# Interface edits in a minibinder against NADH-quinone oxidoreductase subunit 2

The target was NADH-quinone oxidoreductase subunit 2 from *Thermus thermophilus*.

Target sequence: GFFDDKQDFLEETFAKYPPEGRRAAIMPLLRRVQQEEGWIRPERIEEIARLVGTTPTEVMGVASFYSYYQFVPTGKYHLQVCATLSCKLAGAEELWDYLTETLGIGPGEVTPDGLFSVQKVECLGSCHTAPVIQVNDEPYVECVTRARLEALLAGLRAGKRLEEIELPGKCGHHVHEVEV

Starting binder sequence: PSELERQVRRFLLLYLDEFEEKSQYFSEELREAIREAKRRLKEAGESITKEELIEILRKLIDALEKDDRPESKEIRMKARQHFKQALNVLENN

A model of the two together, with the target as the first chain:
């Protein structure tokens, strides 16, 4: 199985939880699978259930609760664009159109270099900083303008970590409208 | 059938098994749609076609959208996102 050659990781992960709380390890195990395989195959749901000592339906329930975990193939950077009403009012649809045109892909597709896939998602929970994009399970990229999106894509193409990418403009002027 | 179709079928069976454990939070119409989808997935077996999967996904998405029970709103929203993603992948591959 996927975890057969990861015994050190399993030991370290399970050591963080008491035996009666081992179900909390479902999340780090799912994360490891998605990071390495790009999606969560049904076999991995079953494998994680056995390792944790629970049912496949419980693991599926945890995995399916988050938009990040993908049950079909994705790119190395899965870009989730918020499509709630507040994000739409802040320009998320124009941002989505620009993103898909720039990458040359639509939903369910991966760029030819394997780097990007895209998805419209609902309820990312950051309405006052709309529009919002989440890259994989990383912290949200907030207040996304075209310029910030362009910088984000360029940084990811260069192999930079999200925290290393300088995004132009300031996020928070909607919260601090009185600042000049 | 391709590996993608086999994996989407298995993913749906697991997902719908999980949903049946929460059936008390869904409308009768959604519960019936779930039962019908599972029946079709099991009956077709591993020979399921892409076209059959697409039709099943579209019917599930429609049933999820029509259910207005507040107790399951977030669960139904997440399911629609996952099912739409699977639909998009099948339609483009």
């Amino acid at each position: 199985g996927f975890f057969d050659d990861k015994q050190d990781f399993l030991e370290e992960t399970f050591a963080k939880y008491p035996p009666e709380g081992r179900r909390a390890a479902i999340m780090p195990l799912l994360r490891r699978v998605q990071q390495e395989e790009g999606w969560i195959r049904p076999e991995r749901i079953e494998e994680i259930a056995r390792l944790v000592g629970t049912t496949p339906t419980e693991v599926m329930g945890v995995a399916s609760f988050y938009s990040y975990y993908q049950f079909v193939p994705t790119g190395k950077y899965h870009l989730q664009v918020c499509a709630t009403l507040s994000c739409k009012l802040a320009g998320a649809e124009e941002l989505w159109d620009y993103l898909t045109e720039t990458l040359g892909i639509g939903p369910g597709e991966v760029t030819p270099d394997g780097l990007f896939s895209v998805q419209k998602v609902e309820c990312l929970g950051s309405c006052h900083t709309a529009p919002v994009i989440q890259v994989n399970d990383e912290p949200y990229v907030e207040c996304v303008t075209r310029a910030r999106l362009e910088a984000l894509l360029a940084g990811l193409r260069a192999g930079k970590r999200l925290e290393e990418i300088e995004l132009p403009g300031k996020c928070g002027h909607h919260v601090h409208e009185v600042e000049v | 059938p391709s590996e993608l179709e086999r994996q989407v079928r298995r993913f749906l069976l697991l997902y719908l098994d999980e949903f049946e454990e929460k059936s008390q939070y869904f409308s009768e119409e959604l519960r019936e749609a779930i039962r019908e989808a599972k029946r079709r997935l099991k009956e077709a077996g591993e020979s399921i076609t892409k076209e059959e999967l697409i039709e099943i996904l579209r019917k599930l998405i429609d049933a999820l959208e029509k259910d207005d029970r507040p107790e399951s709103k977030e669960i139904r929203m997440k399911a629609r996102q996952h099912f739409k993603q699977a639909l998009n992948v099948l339609e483009n591959n």

All structures and outcomes were computed predictions, and none was measured in a laboratory.

## Trial 1: L14F

In the starting design, the first reference, L14 on helix 1 lay against target P42, I45 and M60. The model predicted that L14F weakened the interface, and it was dropped. The ring also reached target E46 and P56, but hydrogen bonds to target E43 and T57 disappeared elsewhere, suggesting that its bulk shifted the helix.

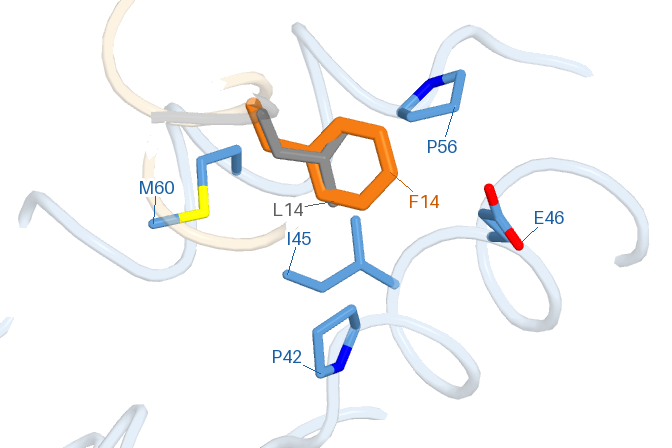
L14F beside target P42, I45, E46, P56 and M60, with the old side chain gray, the new one orange and target residues blue. Throughout, dashed lines are the polar contacts of just the one model drawn; the description keeps to bonds found in a majority of the models.

## Trial 2: H82L/A86F/N88I

On helix 4, H82 hydrogen-bonded to the target backbone at S64 and Y66, A86 grazed target V72, and N88 touched target P107. The edits left a far weaker predicted binder and were discarded. F86 met target F71 and V72 and I88 kept its contact, but L82 touched only target F71. Leucine's inability to form side-chain hydrogen bonds was a plausible cause, though not isolated.

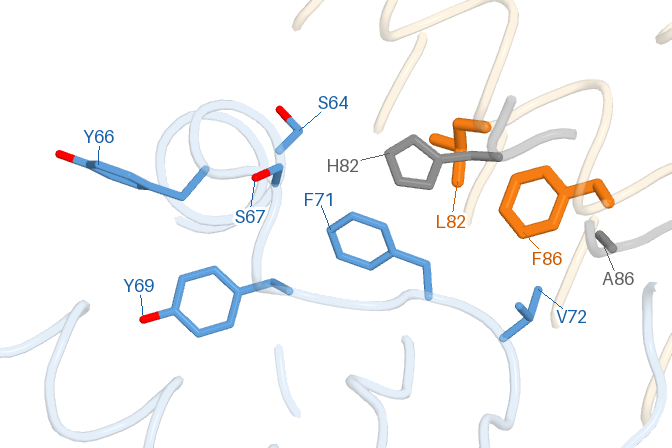
H82L/A86F beside target S64, Y66, F71 and V72.

## Trial 3: R10N/D17Y/M77K

R10 formed a salt bridge with target E43, D17 brushed target T57, and M77 rested on target E122. These edits greatly weakened modelled binding and were rejected. The binder could not be placed reliably, so loss of the salt bridge was only a possible explanation.

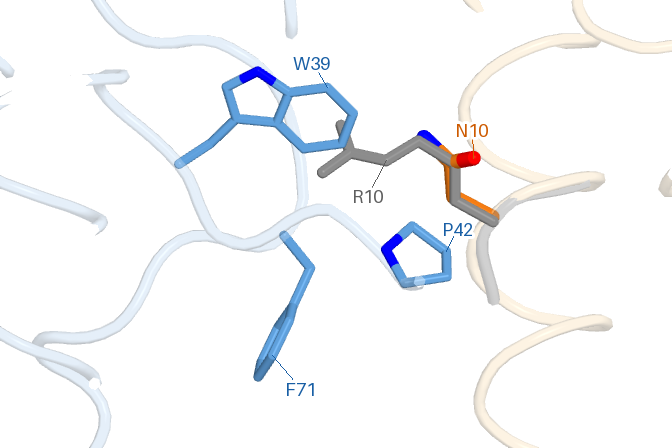
R10N near target W39, P42 and F71, with the old binder laid onto the new pose.

## Trial 4: Y15N/E74I/H82I

Y15 contacted target M60 and S64, E74 grazed target F65, and H82 bonded to the target backbone. The variant was expected to bind far less strongly and was dropped. Its placement was uncertain, although removing both the tyrosine's packing surface and the histidine's polar ring may have contributed.

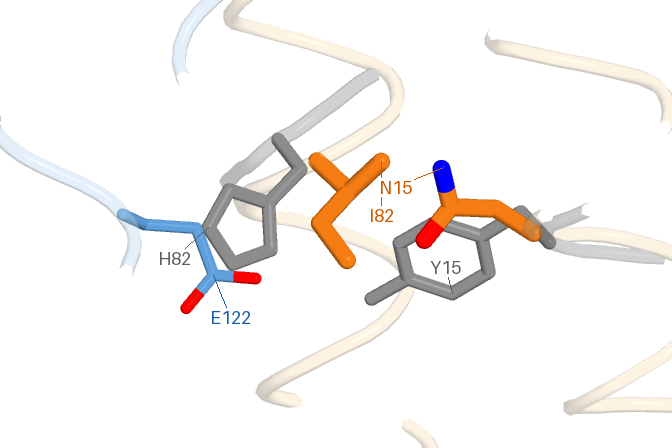
Y15N/H82I and target E122, with the old binder laid onto the new pose.

## Trial 5: Q7N/E21Q/R39Q

Q7 touched target W39 and P42 and hydrogen-bonded to target E43, E21 hydrogen-bonded to target T57, and R39 had no lasting target contact. The model indicated a stronger interface, and this variant became the reference. N7 kept the packing without the hydrogen bond, Q21 simply rested on target T57, and Q39 stayed clear. These contacts did not explain the gain.

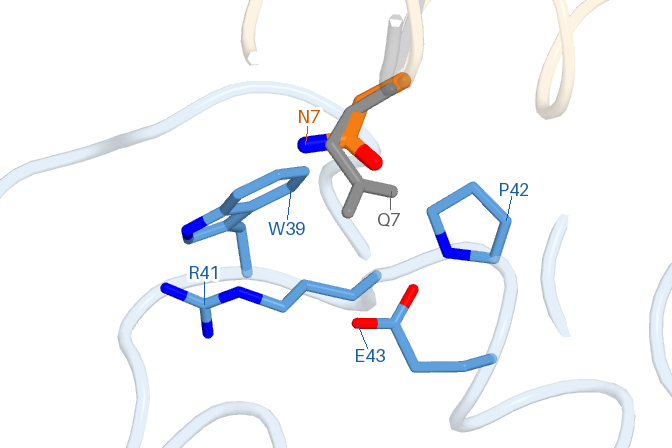
Q7N beside target W39, R41, P42 and E43.

## Trial 6: R80Q

R80 formed a salt bridge with target E122. R80Q left about as good a predicted binder, and the reference stood. Q80 had no stable partner, but binder K78 now paired with target E122, probably compensating for the lost charge.

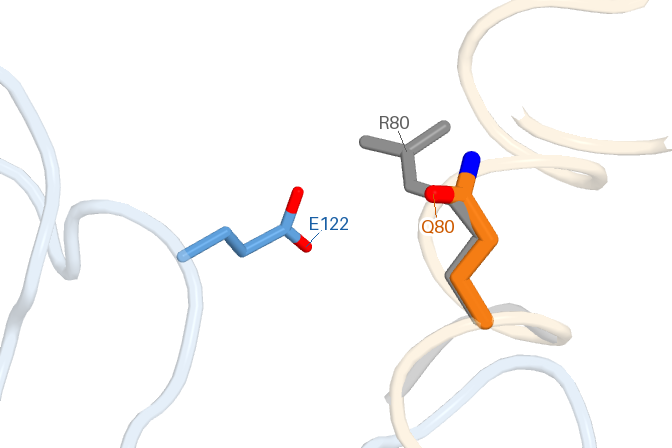
R80Q beside target E122.

## Trial 7: E29D/R31Q/R80I

E29 and R31 on helix 2 lay off the interface, while R80 paired with target E122. The edits left computed binding about as it was and were not retained. None of the new residues steadily engaged the target, again suggesting that the R80 salt bridge was dispensable.

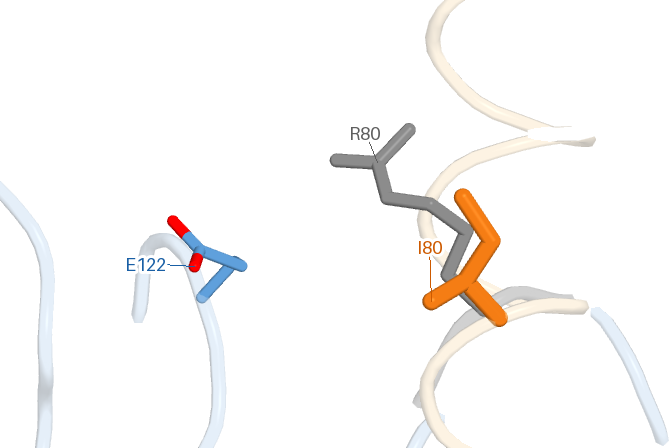
R80I beside target E122.

## Trial 8: M77R/K78Q/N88L

M77 touched target E122, K78 skimmed the target around F65, and N88 lay on target P107. The variant was predicted to bind less strongly and was set aside. R77 formed a salt bridge with target E122, Q78 bonded to the backbone of target S67, and L88 kept its contact. Binder Q81 and H82, however, lost backbone hydrogen bonds to target Q119 and S64, which may have outweighed those gains.

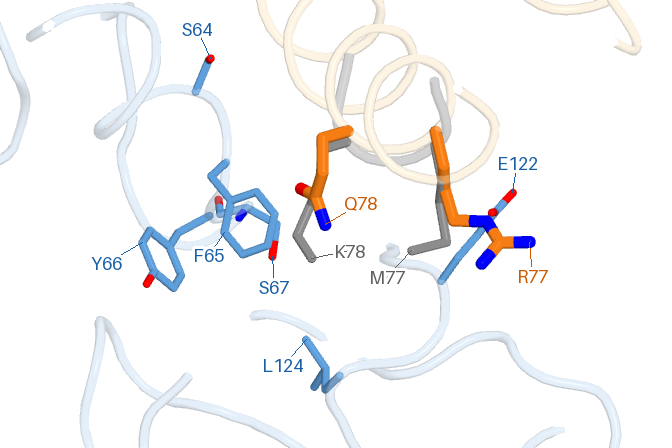
M77R/K78Q beside target F65, S67, E122 and L124.

## Trial 9: K42E

K42 on helix 2 made no persistent target contact. According to the model, K42E left the interface about as strong, and the reference was kept. E42 also stayed clear, which probably explained why reversing the charge mattered little.

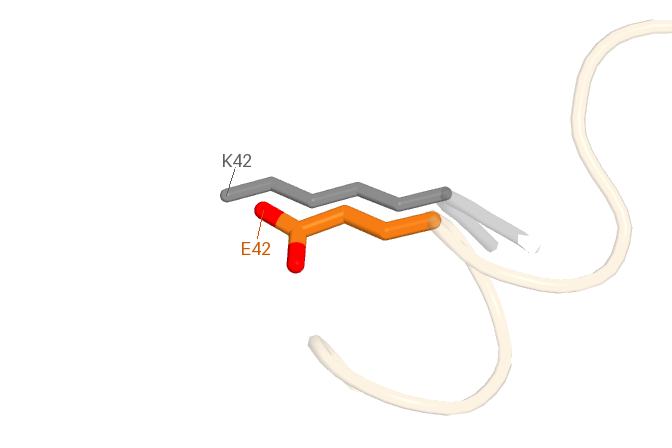
K42E, with no target residue close enough to be drawn.

## Trial 10: Q85S

Q85 on helix 4 leaned on target Q119. Q85S gave a roughly equal predicted binder and was not carried forward. S85 hydrogen-bonded to the same residue, so a small polar group apparently sufficed in place of the longer side chain.

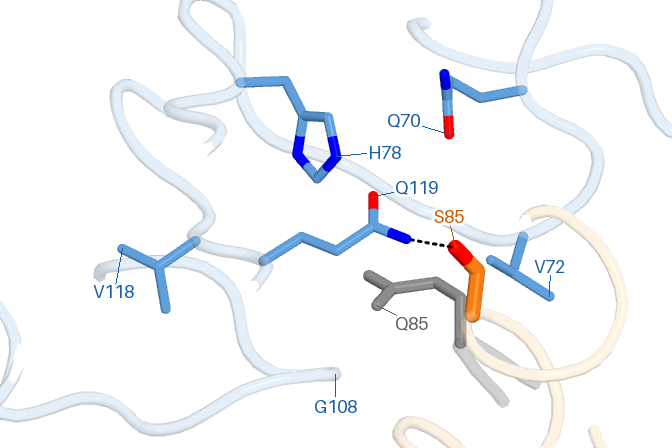
Q85S beside target Q70, V72 and Q119.

## Trial 11: R10N/L14S/K78M

R10 paired with target E43 and E46, L14 sat against target P42, I45 and M60, and K78 lightly touched target F65 and its surroundings. The edits sharply weakened predicted binding and were discarded. No dependable binding geometry emerged, perhaps because helix 1 lost charge pairing and hydrophobic packing together.

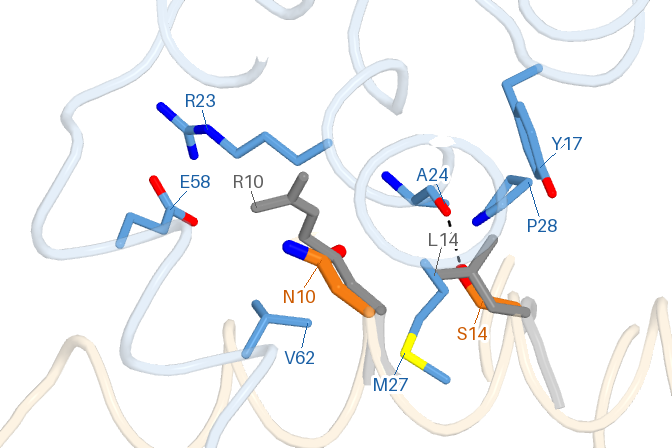
R10N/L14S near target Y17, R23, M27 and E58, with the old binder laid onto the new pose.

## Trial 12: H82W

Besides bonding to the target backbone, H82 fitted against target S64, S67 and F71. The H82W variant was expected to bind far less strongly and was rejected. W82 touched target M60 and F71 but formed no hydrogen bonds to the target. This single edit suggested that the site needed well-placed polar groups, which a larger ring could not replace with packing.

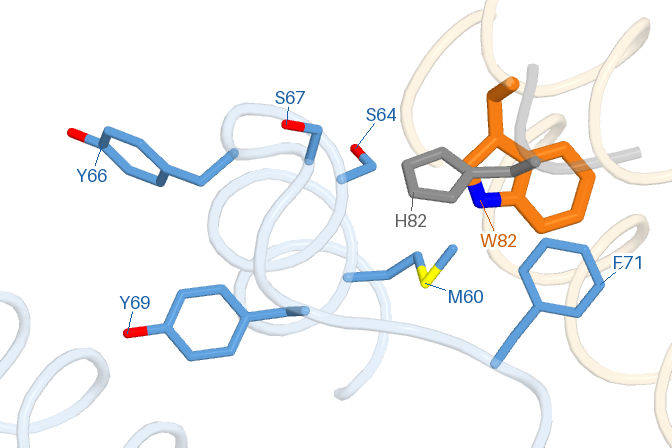
H82W beside target M60, S64, Y66 and F71.

## Trial 13: K78H/Q81Y/V89N

K78 grazed target F65, Q81 touched target V121 and made backbone hydrogen bonds with target Q119 and E122, and V89 contacted target V72 and G108. The model predicted a much weaker interface, and the reference stood. Every new residue bonded to the target backbone, yet binder L14 left target P42 and I45. The added bonds may have come at the cost of seating helix 1.

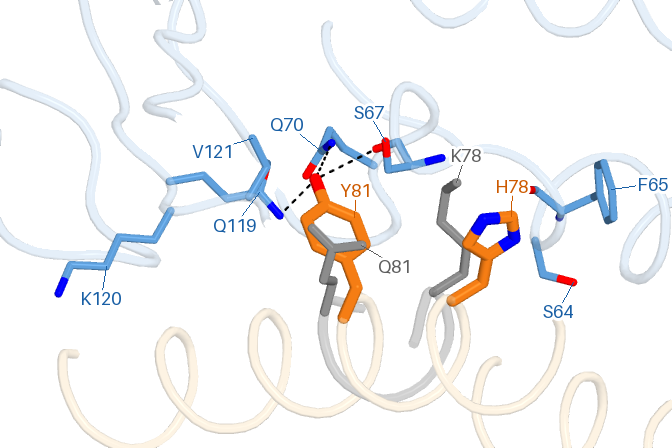
K78H/Q81Y beside target F65, S67, Q70, Q119 and V121.

## Trial 14: Y15M/D17S/V89A

Y15 lay on target M60 and S64, D17 brushed target T57, and V89 met target V72 and G108. The edits left a slightly stronger predicted binder, which became the reference. Each new residue kept the same partners, and binder L4 reached target V72. Slimmer side chains may have eased the fit, but no edit could be credited alone.

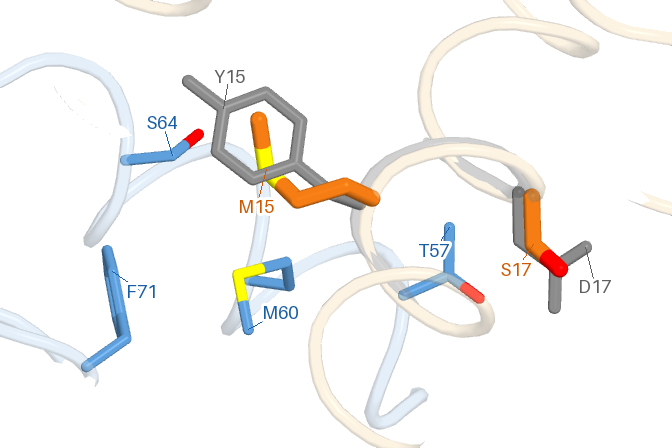
Y15M/D17S beside target T57, M60, S64 and F71.

## Trial 15: N7Q/E18Y/H82R

N7 touched target W39 and P42, E18 lay on target T57 and G61, and H82 bonded to the backbone of target S64 and Y66. The edits slightly weakened computed binding and were not adopted. Q7 regained the bond to target E43, Y18 kept the same partners, and R82 added backbone bonds to target A63 and Y69. Arginine's hydrogen bonding may have limited the loss, whose cause was unclear.

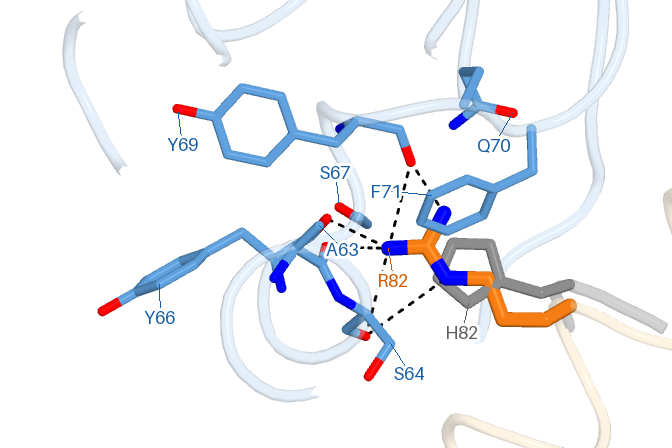
H82R beside target A63, S64, Y66, Y69 and F71.

## Trial 16: M15Y/M77E/K78N

M15 contacted target M60 and S64, M77 target E122, and K78 target F65. The variant was predicted to bind about as strongly, and the reference was unchanged. Y15 kept the same partners. E77 lost contact with target E122, possibly through charge repulsion, while a bond from N78 to the backbone of target F65 may have compensated.

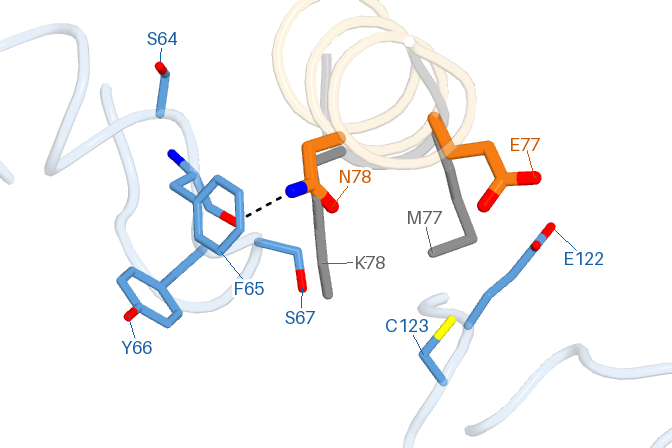
M77E/K78N beside target F65, S67 and E122.

## Trial 17: E18Y

E18 on helix 1 rested against target T57 and G61. In the model, E18Y slightly strengthened the interface, and the variant became the reference. Y18 contacted only target G61. Glycine leaves a helix surface exposed, and a flat ring may have covered it better than a carboxylate.

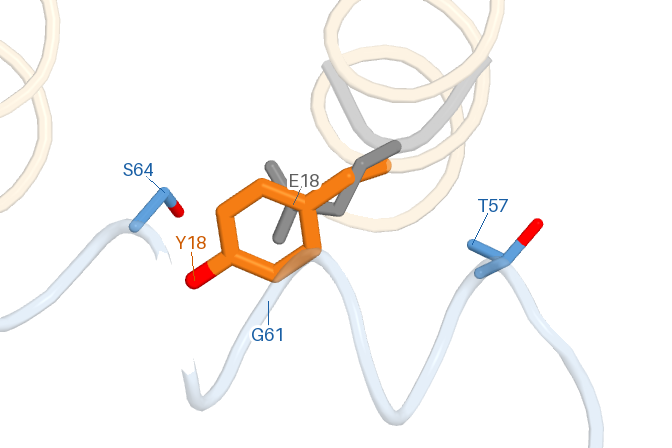
E18Y beside target T57, G61 and S64.

## Trial 18: R10A/A44K/H82K

R10 formed salt bridges with target E43 and E46, A44 lay off the interface, and H82 bonded to the target backbone. The edits left a weaker predicted binder and were dropped. A10 touched only target P42, K44 stayed clear, and K82 bonded to the backbone of target Y66 and Y69 but not S64. The missing salt bridges or the altered hydrogen bonds could have been responsible.

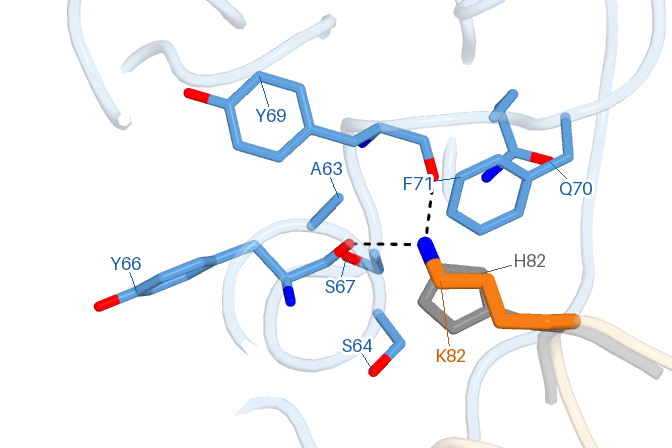
H82K beside target S64, Y66, Y69 and F71.

## Final design: Q7N/Y15M/D17S/E18Y/E21Q/R39Q/V89A

The best design combined the edits of trials 5, 14 and 17. Its interface was confidently modelled and predicted to be far stronger than that of the starting design.

Final binder sequence: PSELERNVRRFLLLMLSYFEQKSQYFSEELREAIREAKQRLKEAGESITKEELIEILRKLIDALEKDDRPESKEIRMKARQHFKQALNALENN

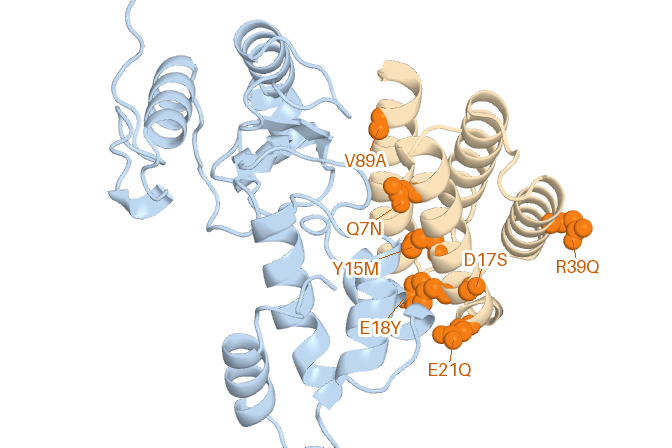
The final complex, with the target pale blue, the binder pale orange and side chains differing from the start as orange spheres.

The predictions favored an interface carried by binder helices 1 and 4. On helix 1, they favored leucine over phenylalanine at 14, against target P42, I45 and M60, and slightly preferred tyrosine at 18, over target G61. Arginine at 10 appeared to suit acidic target E43 and E46: every variant lacking it fared worse, although all carried other edits. N7, M15, Q21 and A89 were likewise favored only within groups.

On helix 4, the predictions favored histidine at 82, a compact polar ring bonding to the backbone of target S64 and Y66, and less certainly glutamine at 81. Binder positions 80 and 85 and helix 2 positions 29, 31 and 42 tolerated the changes tried. The predictions argued against tryptophan and probably aliphatic residues at 82, and against gaining new contacts at the expense of L14 packing or H82 hydrogen bonding.